# Side-chain variation in a minibinder against Hydrogenase-4 component A

A loop proline, set directly after a cysteine, marks one edge of the site on Hydrogenase-4 component A that this 63-residue minibinder faces with its first and third helices. All structures and binding effects described here are inferred by computation rather than observed.

Target sequence: MNRFLIASAQQCIGCRTCEVACVVAHQQAQDVAALSTNHFAPRIRVVKSGDISTATACRQCEDAPCASVCPQGAIQRDNDVWWVDQRRCIGCKSCMVACPYGAMTVTVVNQQAQALKCDLCHHRAEGPACVAACPTQALRVMVPAELEALCAQKRQRLALA

Starting binder: SHYSRRRMISLFYIMDKLVDSDDREGMRILKRMIKDLIRIEKDKKIRRRYRLQHYYLKMVLQN

The predicted pose of the binder on its target:
Amino acid sequence: MNRFLIASAQQCIGCRTCEVACVVAHQQAQDVAALSTNHFAPRIRVVKSGDISTATACRQCEDAPCASVCPQGAIQRDNDVWWVDQRRCIGCKSCMVACPYGAMTVTVVNQQAQALKCDLCHHRAEGPACVAACPTQALRVMVPAELEALCAQKRQRLALA
Amino acid sequence: SHYSRRRMISLFYIMDKLVDSDDREGMRILKRMIKDLIRIEKDKKIRRRYRLQHYYLKMVLQN
């Protein structure tokens, strides 16, 4: 089972620090001062409804529609995460159409097409930059064993209430 | 410190409201305050979070 990002609306303050950290973590220049303002493409997005905010990102589907429709096999599973080999991407946008959650963005940078989704910072030994940057600790990585334990705990609470 | 962390969280909450309302004068004031706080903040994590938010305000104000 894949790992995935989980967000707490209760803890989120809507500040978008996670979005900036995501962009910085996926640029070759890791210096914040060197960031281009003409291409801001975070792979995590803060969404708001009234006074409630939370962050959304790719849900790391077990049977990923984006991977299934990619004609170049660019979307690959490794270390319990779907990631995109941008060298194979042709910019066809099939993955955007197929994703039921709107988590995929196809864009052009320096005349090269890219298919962008959260990959839990697959390239980064320190783990997801958004988790580390969140000032209220509203983000964490959910792993399969923890998810199963959580679900088992919920079933027990409901059965015994 | 607890005070530095509470101040950061409060400023980030205010920033969110200014961005949502497109209050550009408020955003310019907050951007300047955050730049000054970066200079005096000793906690590396708090300083980096201020740098990220300073960049975000710069981006919003340029668009």

That proline is target P135. Each variant mutates the baseline, the best binder so far, which is initially the starting design.

(1) M8->Y replaces a helix 1 methionine resting on target P135. The mutation is expected to hurt. Tyrosine keeps that contact and hydrogen-bonds to target T17, but binder I9 and F12 leave target T136 and P135 for I13, suggesting that the ring displaces helix 1.

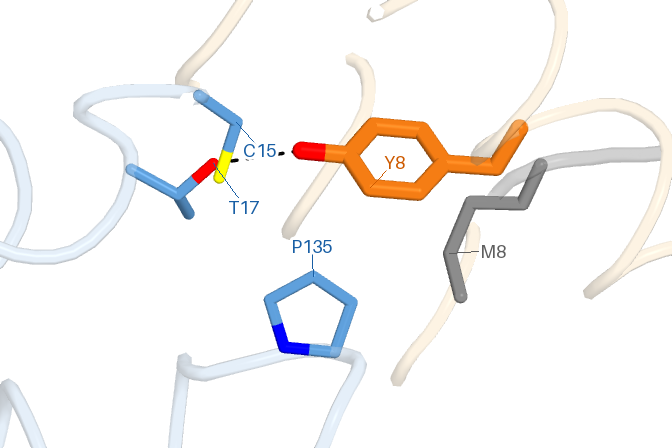
M8->Y near target C15, T17 and P135, with the old side chain gray, the new one orange and target residues blue. These views use one predicted model apiece and draw its polar contacts as dashes; the text follows the consensus of the predictions, so the two can differ.

(2) I9->A + F12->H alters helix 1, where isoleucine touches target T136 and phenylalanine spans C15 and P135. The modelled interface deteriorates sharply. No reliable binding mode remains, perhaps because both mutations reduce nonpolar contact.

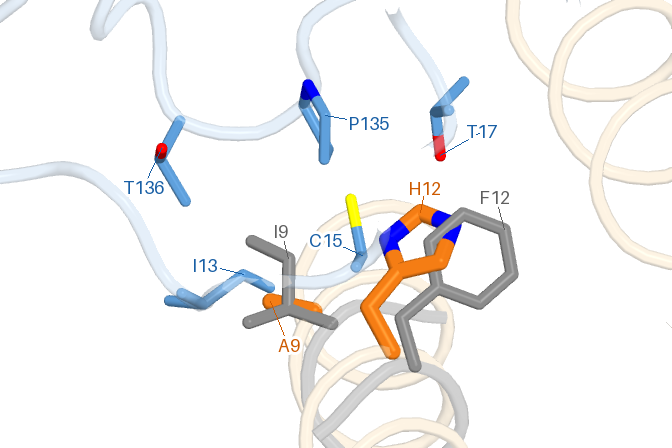
I9->A + F12->H near target I13, C15, P135 and T136.

(3) R49->P + Y56->F changes helix 3, whose arginine hydrogen-bonds to the target backbone at A132, A133 and C134, and whose tyrosine bonds to target R16. The pair is predicted to be very damaging. Placement becomes uncertain; proline may distort the helix, while phenylalanine lacks the hydrogen-bonding hydroxyl.

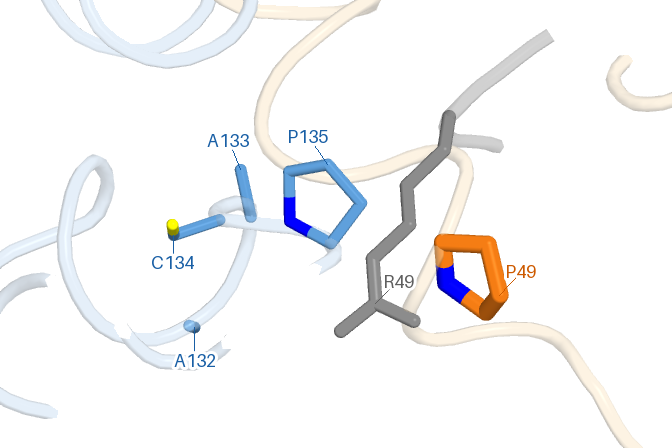
R49->P, overlaid on the baseline pose, near target A132 to P135.

(4) D20->E + Q53->M modifies a helix 1 salt bridge to target K48 and a helix 3 glutamine hydrogen-bonded to target T17 and the C15 backbone. The calculation strongly disfavors it and finds no convincing complex. Loss of the amide is a plausible cause, though the longer acid may contribute.

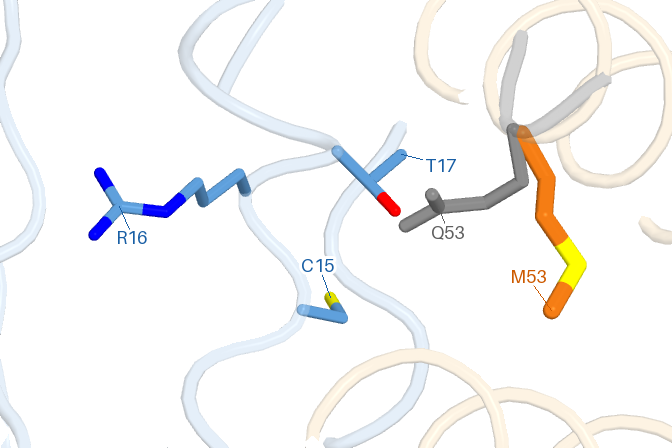
Q53->M near target C15, R16 and T17.

(5) R51->K exchanges basic residues at a helix 3 position that only grazes target V32. The result is a large predicted gain, and this variant becomes the baseline. Lysine remains just as peripheral, while neighboring binder L52 now reaches target V32. So small a change in contacts does not explain the size of the gain.

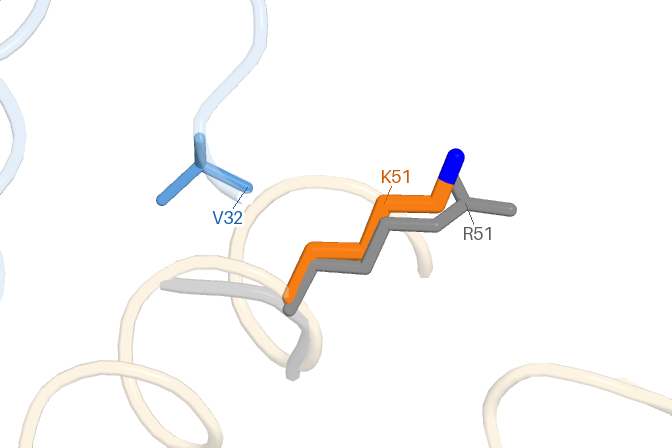
R51->K near target V32.

(6) F12->K + V19->S replaces the helix 1 ring covering target C15 and P135, along with a valine that has no persistent partner. It is expected to hurt greatly. The binder has no settled position, possibly because a charge suits the ring's nonpolar surroundings poorly.

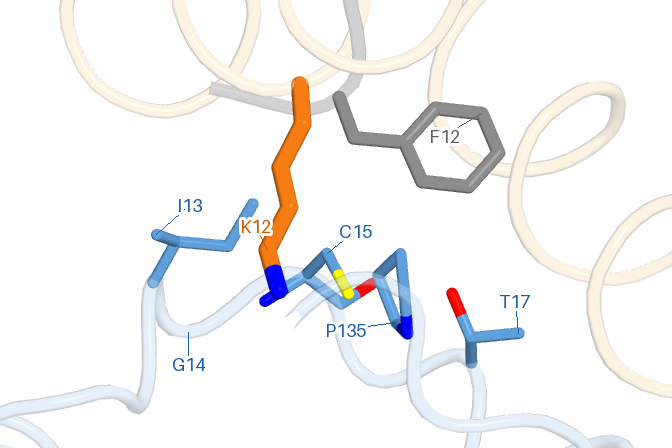
F12->K, overlaid on the baseline pose, near target I13, C15 and P135.

(7) M8->I + D16->H changes the methionine on target P135 and a helix 1 aspartate that touches target G14 and pairs with K48. It is predicted to be tolerated, leaving the baseline unchanged. Isoleucine makes no lasting contact, while histidine hydrogen-bonds to target K48 and the G14 backbone, which may replace the salt bridge.

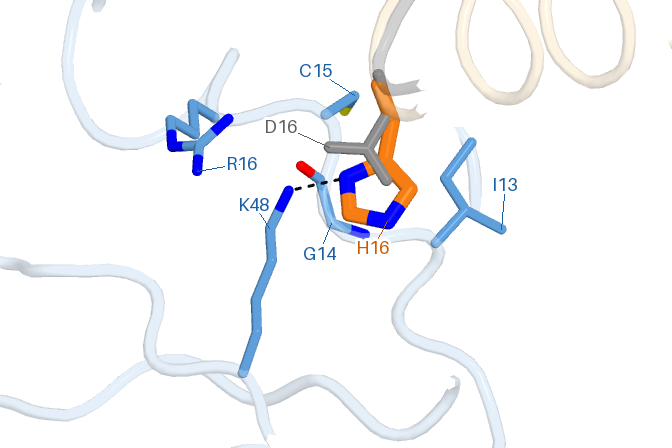
D16->H near target I13, G14 and K48.

(8) D16->Y + L52->D alters the same aspartate and a helix 3 leucine lying against target T17, V20, A21 and V32. A large predicted loss follows. The complex is poorly defined, and an acid among nonpolar side chains is the likelier cause.

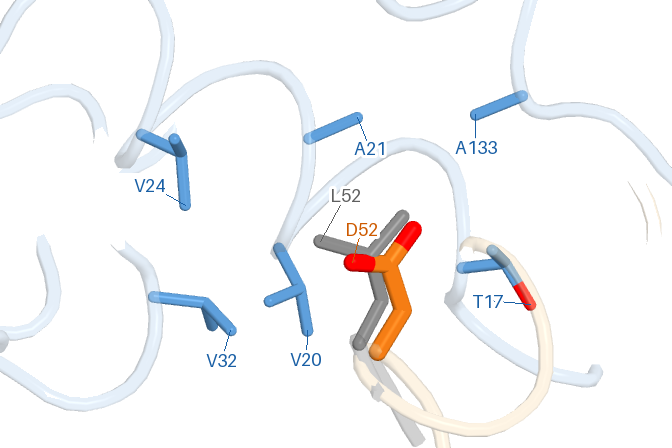
L52->D, overlaid on the baseline pose, near target T17, V20, A21 and V32.

(9) M8->V + L52->W shortens the side chain on target P135 and enlarges the one on V20 and A21. The modelled interface deteriorates severely. No dependable arrangement emerges; tryptophan may crowd the target helix, although this pair cannot separate the two effects.

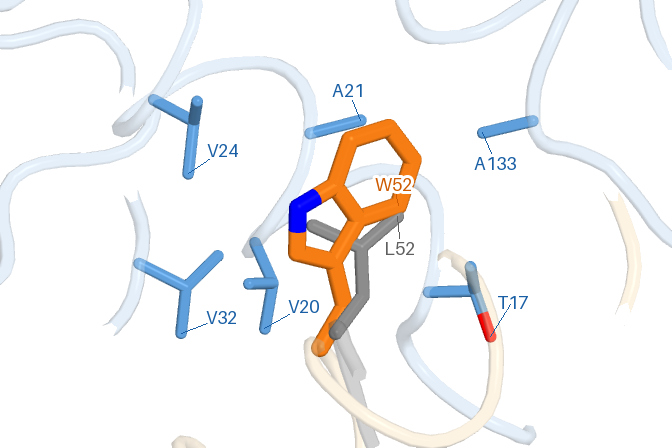
L52->W near target V20, A21, V32 and A133.

(10) D16->L + R49->F puts hydrophobic residues in place of the salt bridge to target K48 and the backbone bonds beside P135. The variant is heavily disfavored by the calculation. Its docking is unresolved, perhaps because both helices lose polar attachments at once.

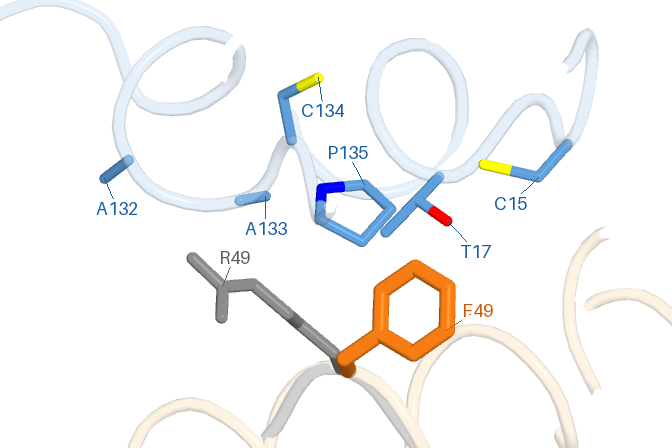
R49->F, overlaid on the baseline pose, near target A132 to P135.

(11) Y55->D replaces a helix 3 ring that lies among target V20, V32, L35, T37 and F40 and hydrogen-bonds to the S36 backbone. It is predicted to be highly damaging. Aspartate merely brushes target L35, and new contacts from binder M59 and N63 do not compensate. A short acid probably leaves this hydrophobic patch uncovered.

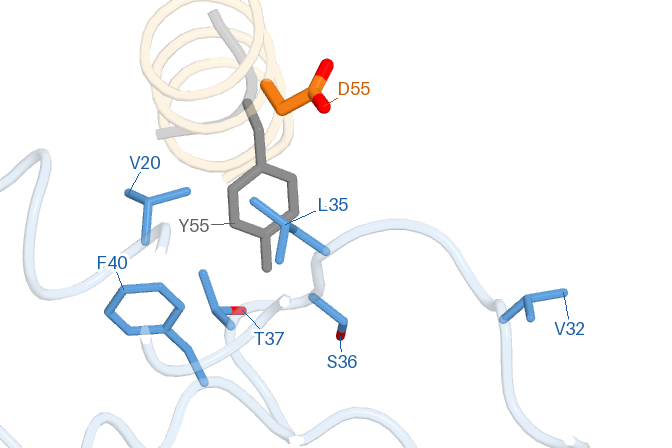
Y55->D near target V20, V32, L35 and F40.

(12) R49->I + Y55->F changes two residues bonded to the target backbone, at A132 to C134 and at S36 respectively. The calculation is about neutral, and the baseline stands. Isoleucine touches only target A133, whereas phenylalanine preserves the ring's packing. Those hydrogen bonds therefore seem dispensable here, although one mutation could be offsetting the other.

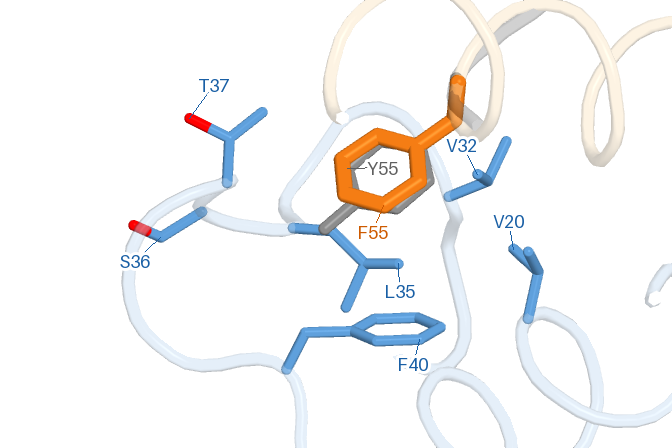
Y55->F near target V20, V32, L35, S36 and F40.

(13) I9->L + Y55->Q alters the contact with target T136 and the ring between V20 and F40. The predicted loss is large. Leucine shifts to target P135, and glutamine retains only V32 of the ring's partners. As with aspartate, lost hydrophobic coverage is a likely explanation.

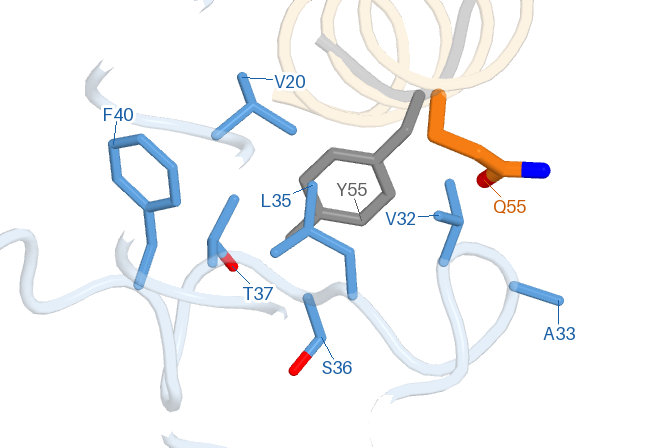
Y55->Q near target V20, V32, L35 and F40.

(14) M8->V + R49->Y mutates two residues that touch target P135. It is expected to hurt considerably. Valine loses contact, tyrosine rests on target A133 and P135 without backbone bonds, and binder Q53 loses hydrogen bonds to target C15 and T17. A ring at position 49 may disturb its neighbors more than isoleucine does.

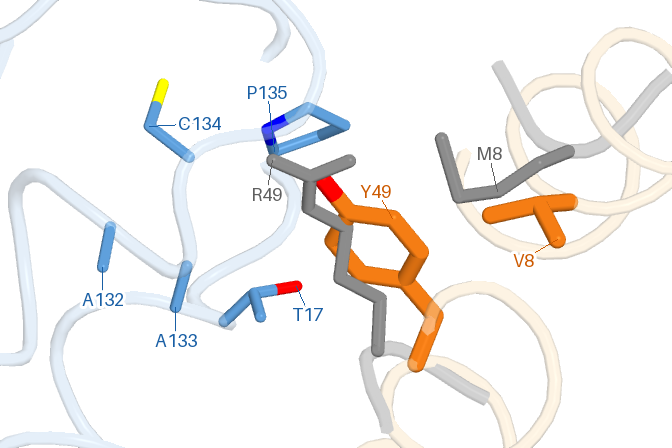
M8->V + R49->Y near target T17, A133 and P135.

(15) L52->W, now alone, enlarges the leucine on target T17, V20, A21 and V32. The calculation strongly disfavors it. Tryptophan keeps these partners and adds A133, but binder R49 loses its packing against target A133 and its bond to C134. The extra bulk apparently intrudes on the arginine's space.

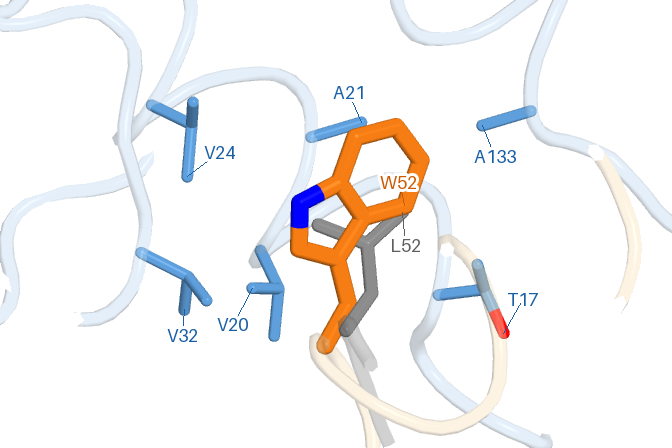
L52->W near target T17, V20, A21, V32 and A133.

(16) K17->N removes a helix 1 charge in glancing contact with target D51. It is predicted to be tolerated but is not carried forward. Asparagine has no consistent partner, suggesting that this edge position contributes little.

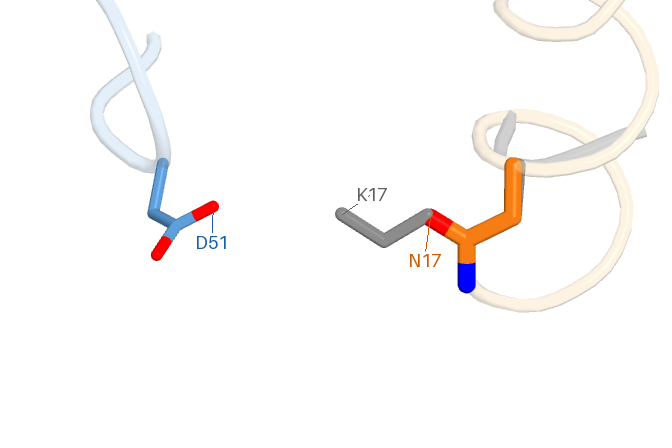
K17->N near target D51.

(17) L52->D, by itself, substitutes an acid for the leucine facing target V20, A21 and V32. The modelled interface deteriorates drastically. The binder cannot be placed reliably, probably because burying a carboxylate here is costly. This mutation would suffice to account for variant 8.

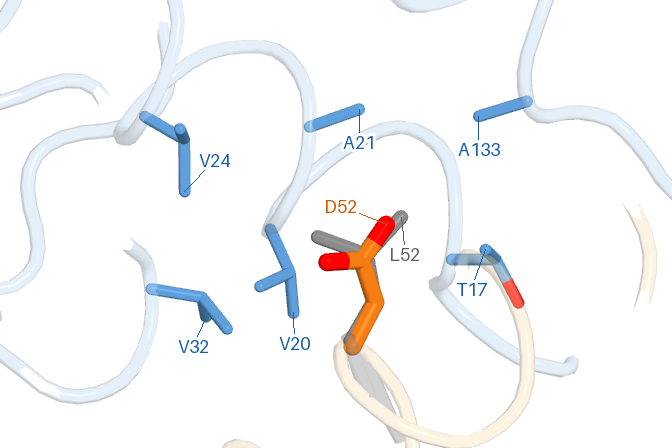
L52->D, overlaid on the baseline pose, near target V20, A21 and V32.

(18) V19->W + M59->N changes an unengaged helix 1 valine and a helix 3 methionine on target T37 and F40. It is predicted to be very damaging. Tryptophan reaches target R16, while asparagine scarcely meets the methionine's partners. Either lost packing or added bulk could be responsible.

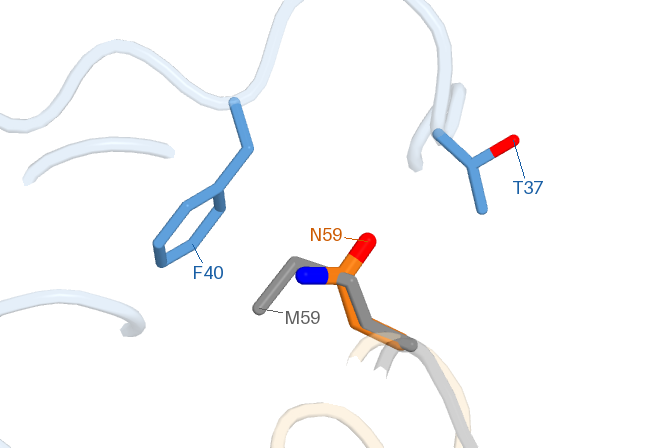
M59->N near target T37 and F40.

(19) D16->S + Y55->F shortens the residue paired with target K48 and removes the hydroxyl of the tyrosine bonded to S36. The pair is predicted to be advantageous and becomes the baseline. Serine hydrogen-bonds to target K48 and the I13 and G14 backbone, while phenylalanine still covers the hydrophobic patch. Binder I9, Y13 and D20 gain packing against target P135, I13 and K48, respectively. Helix 1 may sit closer, but neither mutation is tested alone.

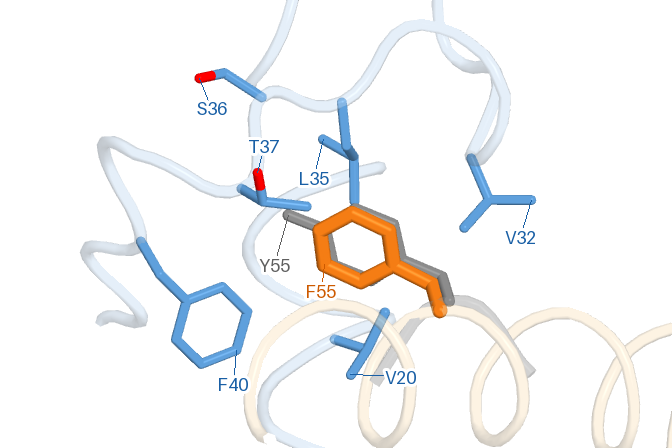
Y55->F near target V20, V32, L35, S36, T37 and F40.

The best design overall carries D16->S + R51->K + Y55->F and is strongly favored over the start by the calculation, with a confidently predicted interface.

Final binder: SHYSRRRMISLFYIMSKLVDSDDREGMRILKRMIKDLIRIEKDKKIRRRYKLQHFYLKMVLQN

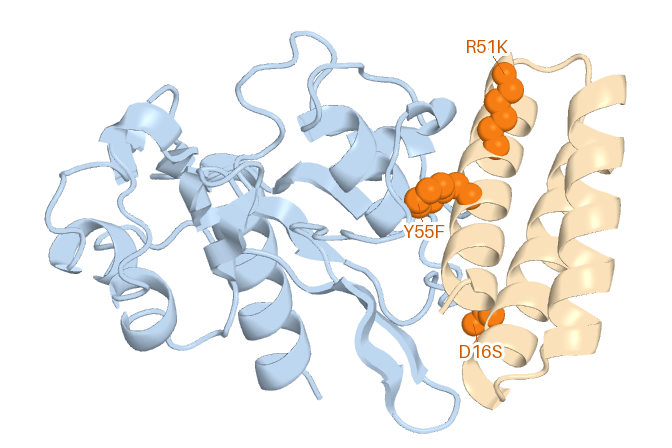
The whole final complex, with the target pale blue, the binder pale orange and side chains that differ from the start as orange spheres.

The predictions favor a hydrophobic core on binder helix 3: leucine at 52 against the target helix, and an aromatic ring at 55 over target V20, V32, L35 and F40, with no need for a hydroxyl. Lysine is preferred to arginine at 51, for unclear reasons. Binder R49, Q53 and Y56 supply hydrogen bonds, while F12 and M59 cover target P135 and F40, though evidence for these five comes only from paired mutations. At binder position 16, a polar residue able to reach target G14 and K48 appears suitable, with serine in the best design.

The calculations argue against acids at binder positions 52 and 55, tryptophan at 52 and tyrosine at 8. Less directly, they disfavor polar replacements at 12, 55 and 59, methionine at 53, and proline or aromatic rings at 49.